# Improving a Nanobody Against a Nuclear Transport Factor 2B-like Protein, Edit by Edit

Target, nuclear transport factor 2B-like from *Rhodamnia argentea* (possibly one domain of it): MTTIDGEIMDVHAVAKQFVENFYRTFDANIVDLANLYEEDALLILDGRRIQGKEGILAELTSLPFEQCEHHIATISCLRLGWLLVCVHGDIRLDGKEDALPFTQTFSLTPAPQGSFYIAVDVFLMNDHW

Starting binder, a nanobody, with residues numbered sequentially along the chain: QVQLVESGGGLVQAGGSLRLSCAASGFTVSSYSMRWYRQAPGKEREWVAAIDRKGGLTYYADSVKGRFTISRDNAKNTVYLQMNSLKPEDTAVYYCNVQEYLRFLLRIDYWGQGTQVTVSA

Structure prediction before any mutation:
């Protein structure tokens, strides 16, 4: 028996929807990501620790590109009281041919109406360049 | 040669105001994200405020939001931090910062010498 009354969810479908929304928003307009982060969320951006939604947005909007396109290869997730989502993919910046491989891990907390907030966001770029 | 020179610090009573200035040379302040940080004795340097390079959007740390205002004057190539309703907890050396990206996520931070702000009870 499969129950879908708000207590049991297809965690993979939830993770996929979150990931698609996150990167669609990122690539369209970074400032709109404000609605996805908790007020005291933590971003670790290639080892750099940024605490708080405002600081996170200030950091993301300072990144050195005008246009960005994410391509997602894999999405892995695990429910451990919180939803852990791990993404592997690549990024093309400003229409350049070279794609930059990345890994990004989200710790998501439940929000009203079945949505999720980002509590922790860890972004890692392959540093073998 | 990037240079940042802060000024405007000093001693002020709690509840008072100060305006910090950051005069920049070697680059145009309107082309970069400009930031203020502060460092109290024995603590790590912490972010205070930022103004973005495109639309002039501003961001603030929770501890200063509503009391501090970052702005810039492009004609003077200068960034400001207006600090109102100052608290003893705001006592720190305040630093102006600009970031130069060499490659995606590889950056160099440039800092001024700092200006001391001391808020007495």
């Amino acid at each position: 028996m499969t129950t879908i009354d708000g207590e049991i969810m297809d965690v993979h479908a939830v993770a996929k929807q979150f990931v698609e929304n996150f990167y669609r928003t990122f690539d369209a307009n970074i400032v709109d990501l404000a609605n996805l982060y908790e007020e005291d969320a933590l971003l670790i951006l290639d080892g750099r620790r940024i605490q708080g939604k405002e600081g996170i947005l200030a950091e993301l909007t300072s990144l050195p590109f005008e246009q960005c396109e994410h391509h997602i290869a894999t999405i892995s997730c695990l429910r451990l009281g919180w939803l852990l989502v791990c993404v592997h993919g690549d990024i093309r910046l400003d229409g350049k041919e070279d794609a930059l491989p990345f890994t990004q891990t989200f710790s998501l907390t439940p929000a009203p109406q079945g949505s999720f907030y980002i509590a922790v966001d860890v972004f890692l770029m392959n540093d073998h360049w | 040669q990037v240079q940042l020179v802060e000024s405007g610090g000093g001693l002020v009573q709690a509840g008072g105001s100060l305006r910090l200035s950051c005069a920049a040379s070697g680059f145009t302040v309107s082309s970069y994200s400009m930031r203020w940080y502060r460092q109290a004795p024995g603590k790590e340097r912490e972010w205070v405020a930022a103004i973005d390079r495109k639309g002039g959007l501003t961001y603030y740390a929770d501890s200063v939001k509503g009391r501090f205002t970052i702005s810039r004057d492009n004609a003077k190539n200068t960034v400001y931090l207006q600090m109102n309703s100052l608290k003893p907890e705001d006592t720190a050396v305040y630093y102006c910062n600009v970031q130069e990206y060499l490659r995606f996520l590889l950056r160099i931070d440039y800092w001024g010498q700092g200006t001391q702000v001391t808020v007495s009870a």

Every structure here is a computed model, and every gain, loss or absence of change in binding is a computational estimate, not a measurement.

## 1. D52I/L57I/Q99R

Modeling suggested that, upon D52I/L57I/Q99R, the binder gained affinity for the target. All three edits were carried forward into the current lead.

Positions 52 and 57 lie in CDR2 and position 99 in CDR3. The binder's D52 had only grazed the target's T61; I52 packed against the target's A58 and T61. Residue 57 touched the target's V31 lightly both before and after. Q99 had made slight contact with the target's S62, whereas R99 formed a salt bridge with the target's E59. Nearby, the binder's S33 gained a hydrogen bond to S62, and K54 gained one to the backbone of the target's F65. In exchange, R35 lost its salt bridge with E59 and R53 its hydrogen bond to the F65 backbone.

A plausible reading is that an apolar side chain suited A58 better than a charged one, while a positive charge suited E59. The edits came together, so their shares cannot be separated.

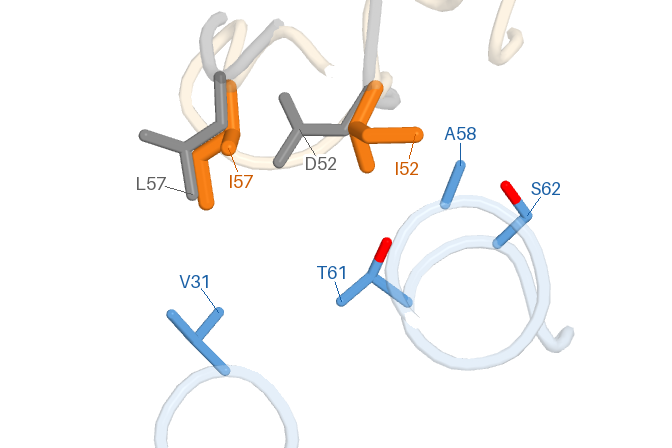
D52I and L57I in close-up, with the old side chains in gray, the new ones in orange and the target's V31, A58, T61 and S62 in blue. These views use one predicted model apiece and draw its polar contacts as dashes; the text goes by what most predictions agree on, which may be fewer bonds.

## 2. R103G

Under R103G, binding to the target was predicted to be better. G103 joined the current lead.

This CDR3 residue sat at the edge of the interface. R103 had made only slight contact with the target's P64 and W129, and G103 kept a light touch on P64 alone. The other change was next door, where the binder's F104 gained packing against the target's I91.

The arginine had little to lose here, since its long, charged side chain had found no charged partner on the target. Its removal may have helped F104 settle among apolar residues, though the contacts do not prove that link.

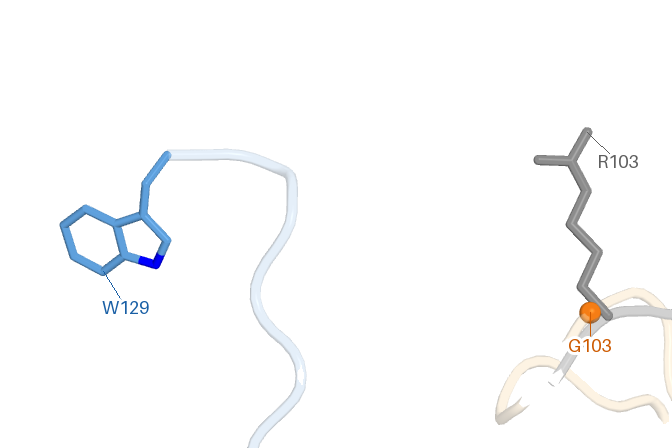
R103G in close-up, with the target's W129.

## 3. Y59R

Outcome of Y59R: predicted to destabilize the complex with the target, and by a wide margin. The current lead kept its tyrosine.

Y59, in CDR2, packed on the target's E54, L57 and A58, a patch that offers both an acidic side chain and apolar surface. The model did not place R59 reliably, so its new contacts cannot be read. Arginine could in principle have been drawn to the acidic E54, but any such attraction did not rescue the prediction. The likeliest inference is that the patch depended on tyrosine's aromatic ring, which arginine lacks.

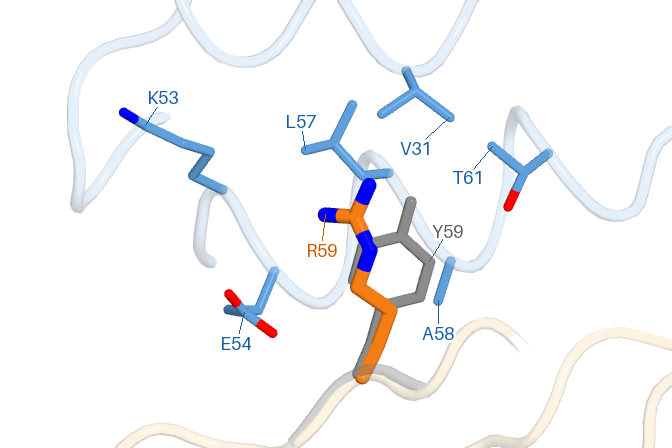
Y59R laid onto the earlier design's pose, with the target's V31, K53, E54, L57, A58 and T61.

## 4. L105F/R107F

With L105F/R107F, the binder may well have bound the target just as before, according to the prediction. Neither edit was adopted.

Both positions are in CDR3. L105 packed on the target's L45, D46 and F123; F105 kept those contacts and added M125. R107 had packed on the target's R48 despite the like charge, and had formed a salt bridge with the target's E59. F107 still packed on R48 but gave up the salt bridge. Elsewhere, the binder's R35 lost its hydrogen bond to the backbone of A58, and F104 lost its packing on I91 and L100.

Gains and losses may have offset each other: F107 removed an unfavorable pairing of positive charges along with a favorable pairing of opposite ones.

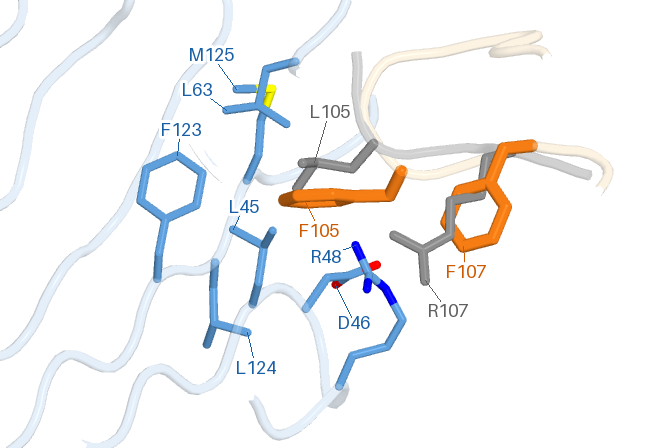
L105F and R107F in close-up, with the target's L45, D46, R48, L63, F123, L124 and M125.

## 5. R53G/Y59F

Mutant: R53G/Y59F; predicted classification: strongly affinity-reducing. The current lead was left unchanged.

Both edits fell in CDR2. R53 had formed a salt bridge with the target's E66, and G53, with no side chain, made no lasting contact. F59 kept the ring of Y59 and its packing on L57 and A58, but lost contact with E54. The binder's R35 regained a salt bridge with E59, while F104 lost its packing on L100.

The variant gave up a charge at one position and a polar hydroxyl at the other. Either loss, or both, may have mattered; the pair alone cannot tell them apart.

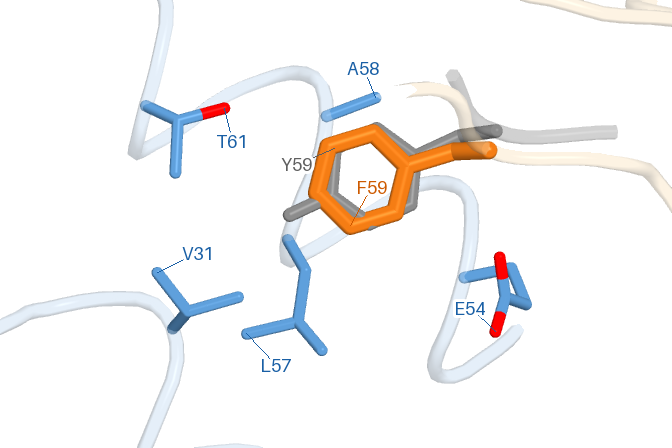
Y59F in close-up, with the target's V31, E54, L57, A58 and T61.

## 6. G103A

Modeling suggested that, upon G103A, the binder retained its affinity for the target. The glycine stayed in the current lead.

At this CDR3 position, G103 and A103 alike made only light contact with the target's P64. The one other difference was that the binder's R99 no longer sat close to the like-charged R48 of the target. Alanine adds just a small methyl group, which probably explains why so little changed at the edge of the interface.

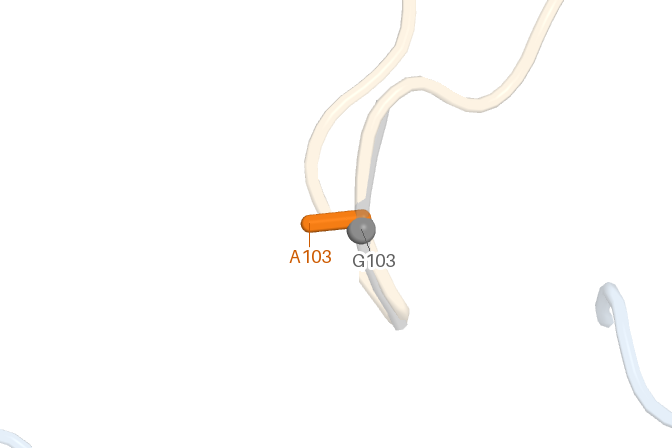
G103A in close-up, with no target residue near enough to be drawn.

## 7. L106T/R107Y

Under L106T/R107Y, binding to the target was predicted to be better. Both edits entered the current lead.

These are neighbors in CDR3, but only one faced the target. Residue 106 had no lasting contact with it, either as leucine or as threonine. R107 had packed on the target's R48, with two positive charges close together, and had paired with E59. Y107 kept the packing on R48 and added a hydrogen bond to it, at the cost of the E59 salt bridge. The binder's R35 also lost its hydrogen bond to the A58 backbone.

Tyrosine probably suited R48 because it is neutral yet polar. F107, also neutral but without the hydroxyl, had earlier given no predicted gain alongside L105F. A contribution from L106T cannot be excluded.

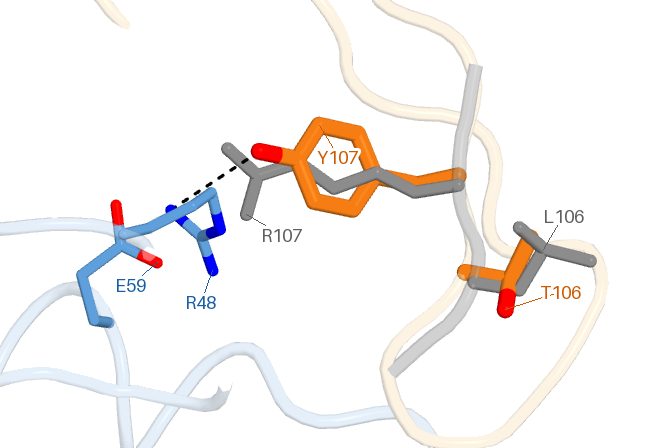
R107Y and L106T in close-up, with the target's R48 and E59.

## 8. I52L/Y59F/F104W

Outcome of I52L/Y59F/F104W: predicted to destabilize the complex with the target severely. None of the three edits was kept.

The first two positions are in CDR2, the third in CDR3. L52 still packed on the target's T61 but lost A58. F59 held all of the tyrosine's packing on E54, L57 and A58. F104 had been buried among the target's L63, F65, I91, L93, L100, F123 and M125; W104 kept most of that packing but lost I91 and L100.

Tryptophan's larger ring system may have fitted this apolar pocket less well. Even so, the contacts that remained do not account for so large a predicted loss, and the three edits were not separated.

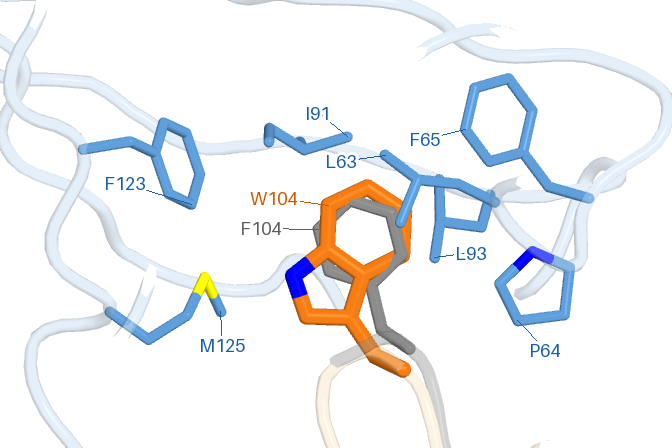
F104W in close-up, with the target's L63, P64, F65, I91, L93, F123 and M125.

## 9. K54R/Y59D

With K54R/Y59D, the binder may well have bound the target far less avidly, the prediction indicated. The current lead kept K54 and Y59.

Both residues are in CDR2. K54 had formed a salt bridge with the target's E66, and Y59 had packed on E54, L57 and A58. Neither replacement was placed reliably, so no new contacts can be described. K54R preserved the positive charge, whereas Y59D swapped an aromatic ring for a negative charge beside the acidic E54. Repulsion there is a reasonable suspicion, but the pairing leaves the blame unassigned.

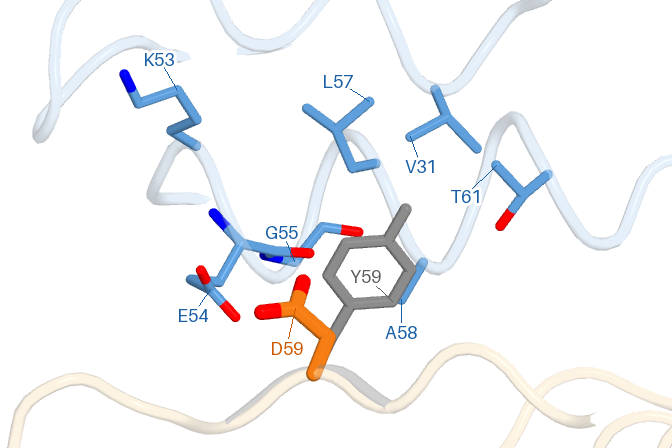
Y59D laid onto the earlier design's pose, with the target's V31, K53, E54, G55, L57, A58 and T61.

## 10. F104L/L105F

Mutant: F104L/L105F; predicted classification: affinity-neutral. The current lead retained F104 and L105.

These CDR3 neighbors both faced apolar parts of the target. L104 packed on L63, P64, F65 and L93, losing the phenylalanine's reach to I91, L100, F123 and M125. F105 kept the leucine's contacts with L45, D46 and F123 and added M125.

The larger side chain at 105 may have made up for the smaller one at 104, so that apolar bulk was moved rather than lost.

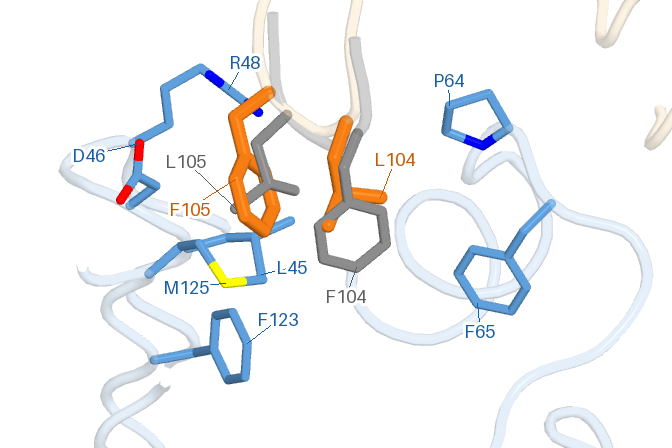
F104L and L105F in close-up, with the target's L45, D46, R48, P64, F65, F123 and M125.

## 11. F104W/Y107D

Modeling suggested that, upon F104W/Y107D, the binder lost much of its affinity for the target. Neither CDR3 edit was carried forward.

W104 kept the phenylalanine's packing except for that on L100. Y107 had packed on and hydrogen-bonded to the target's R48; D107 formed a salt bridge with it instead. The binder's R35 also gained a salt bridge with the target's E59.

On charge alone, this variant looked reasonable, and the contacts do not explain the size of the predicted loss. One possibility is that a salt bridge to R48 did not replace what the tyrosine's ring had offered.

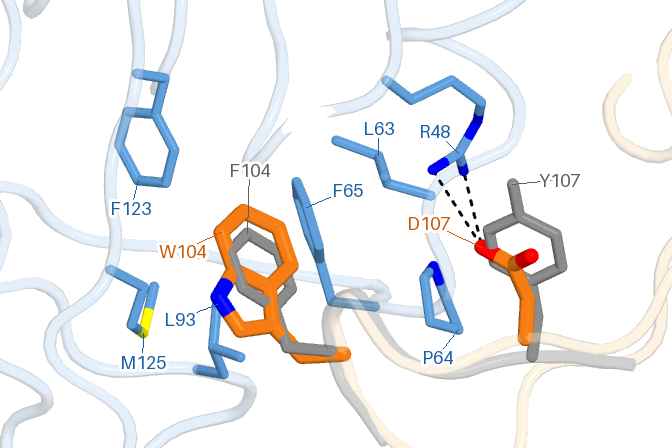
F104W and Y107D in close-up, with the target's R48, L63, P64, F65, L93, F123 and M125.

## 12. A50L/F104L

Under A50L/F104L, binding to the target was predicted to be far worse. The current lead stayed as it was.

A50, in CDR2, had only brushed the target's A58, while the bulkier L50 packed on it. Around it, the binder's I52 shifted its packing from A58 to S62, S33 lost its hydrogen bond to S62, and W47 lost its packing on E54. In CDR3, L104 kept P64, F65, L93 and M125 but no longer packed on L63, I91, L100 or F123.

The extra bulk at 50 may have disturbed its neighbors. F104L had been neutral alongside L105F, which points some suspicion at A50L without proving it.

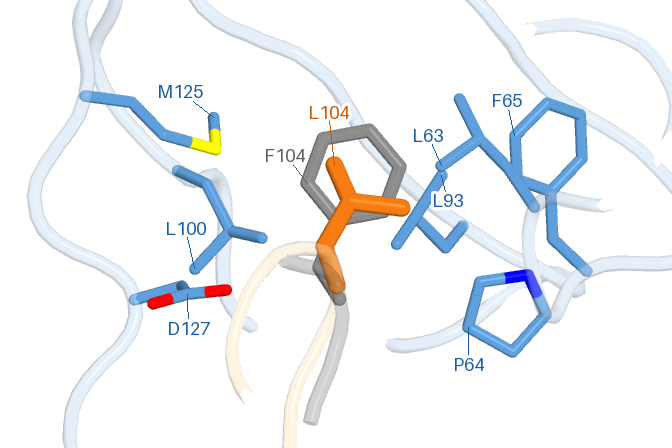
F104L in close-up, with the target's L63, P64, F65, L93, L100, M125 and D127.

## 13. Y101G/Y107E

Outcome of Y101G/Y107E: predicted to destabilize the complex with the target, again by a large margin. Both tyrosines remained in the current lead.

In CDR3, Y101 had packed on the target's S62, L63 and P64, and Y107 had packed on and hydrogen-bonded to R48. Neither new residue was placed with confidence, so what replaced those contacts is unknown. Glycine has no side chain to cover the surface that Y101 had covered, which may be part of the reason. Glutamate could in principle pair with R48, but that did not save the variant.

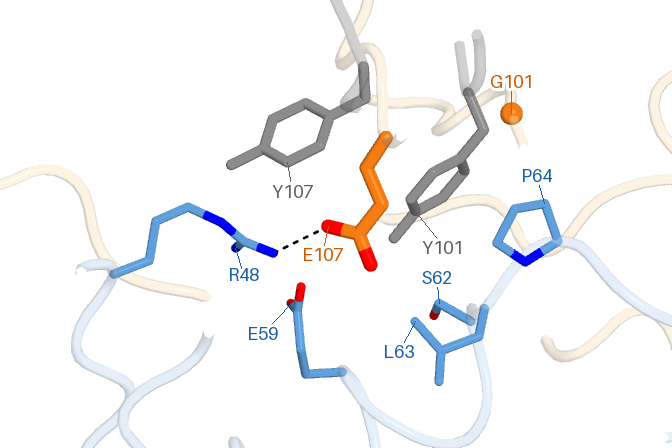
Y101G and Y107E in close-up, with the target's R48, E59, S62, L63 and P64.

## 14. R53M

With R53M, the binder may well have bound the target just as before, by the model's estimate. The edit was not adopted.

This CDR2 arginine had formed a salt bridge with the target's E66. M53 is uncharged and made no lasting contact. The binder's K54 also paired with E66, which may be why the charge at 53 could be spared.

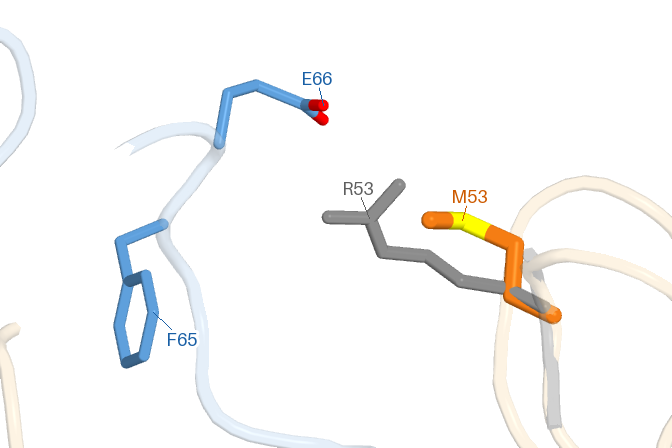
R53M in close-up, with the target's F65 and E66.

## 15. Y101E

Mutant: Y101E; predicted classification: strongly affinity-reducing. The current lead kept Y101.

Made alone, this CDR3 edit tested the position directly. Y101 had packed on the target's S62, L63 and P64, and E101 kept only P64. A charged side chain without a ring was probably a poor match for this largely apolar spot.

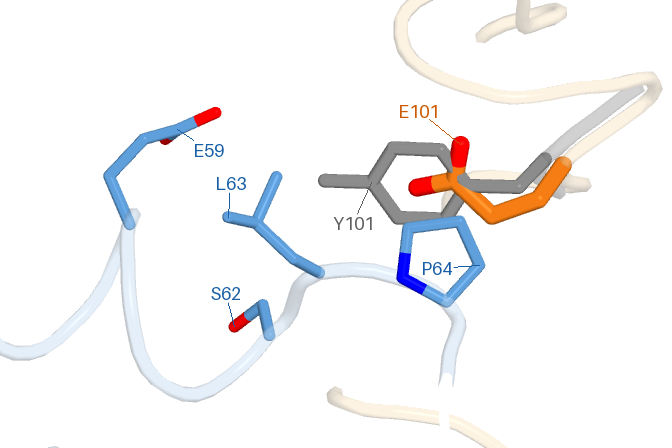
Y101E in close-up, with the target's E59, S62, L63 and P64.

## The final design

The best design overall was the lead left by L106T/R107Y. It carried D52I, L57I, Q99R, R103G, L106T and R107Y, and was predicted to bind far better than the starting nanobody.

Final binder: QVQLVESGGGLVQAGGSLRLSCAASGFTVSSYSMRWYRQAPGKEREWVAAIIRKGGITYYADSVKGRFTISRDNAKNTVYLQMNSLKPEDTAVYYCNVREYLGFLTYIDYWGQGTQVTVSA

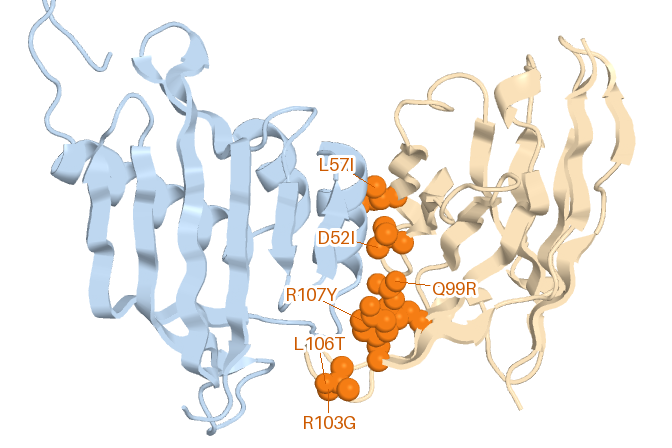
The whole final complex, with the target in pale blue, the binder in pale orange and the side chains that differ from the start as orange spheres.

## What this target wants from a binder

The predictions favor an aromatic anchor at each end of the site. At 59, tyrosine covered the target's E54, L57 and A58; arginine alone was heavily penalized, and phenylalanine and aspartate appeared only in combinations that fared badly. At 101, tyrosine suited S62, L63 and P64, and glutamate alone was costly.

Between them, the target's apolar pocket favored phenylalanine at 104. Tryptophan appeared only in poor combinations, while leucine's results depended on its partner. Position 105 wanted an apolar side chain, with leucine and phenylalanine both looking acceptable.

Facing the target's R48, position 107 favored tyrosine, neutral and polar. The acids tried there came only in failing pairs, so opposite charge should not be assumed to help. Arginine at 99 could pair with E59, and isoleucine at 52 could pack on A58 and T61, though both arrived in a group.

Small residues suited 103, and probably 50 as well. The charge at 53 seemed dispensable, at least while K54 also paired with E66. Above all, the predictions advise against trading the tyrosines at 59 and 101 for charged residues, and against judging an edit by a new salt bridge alone.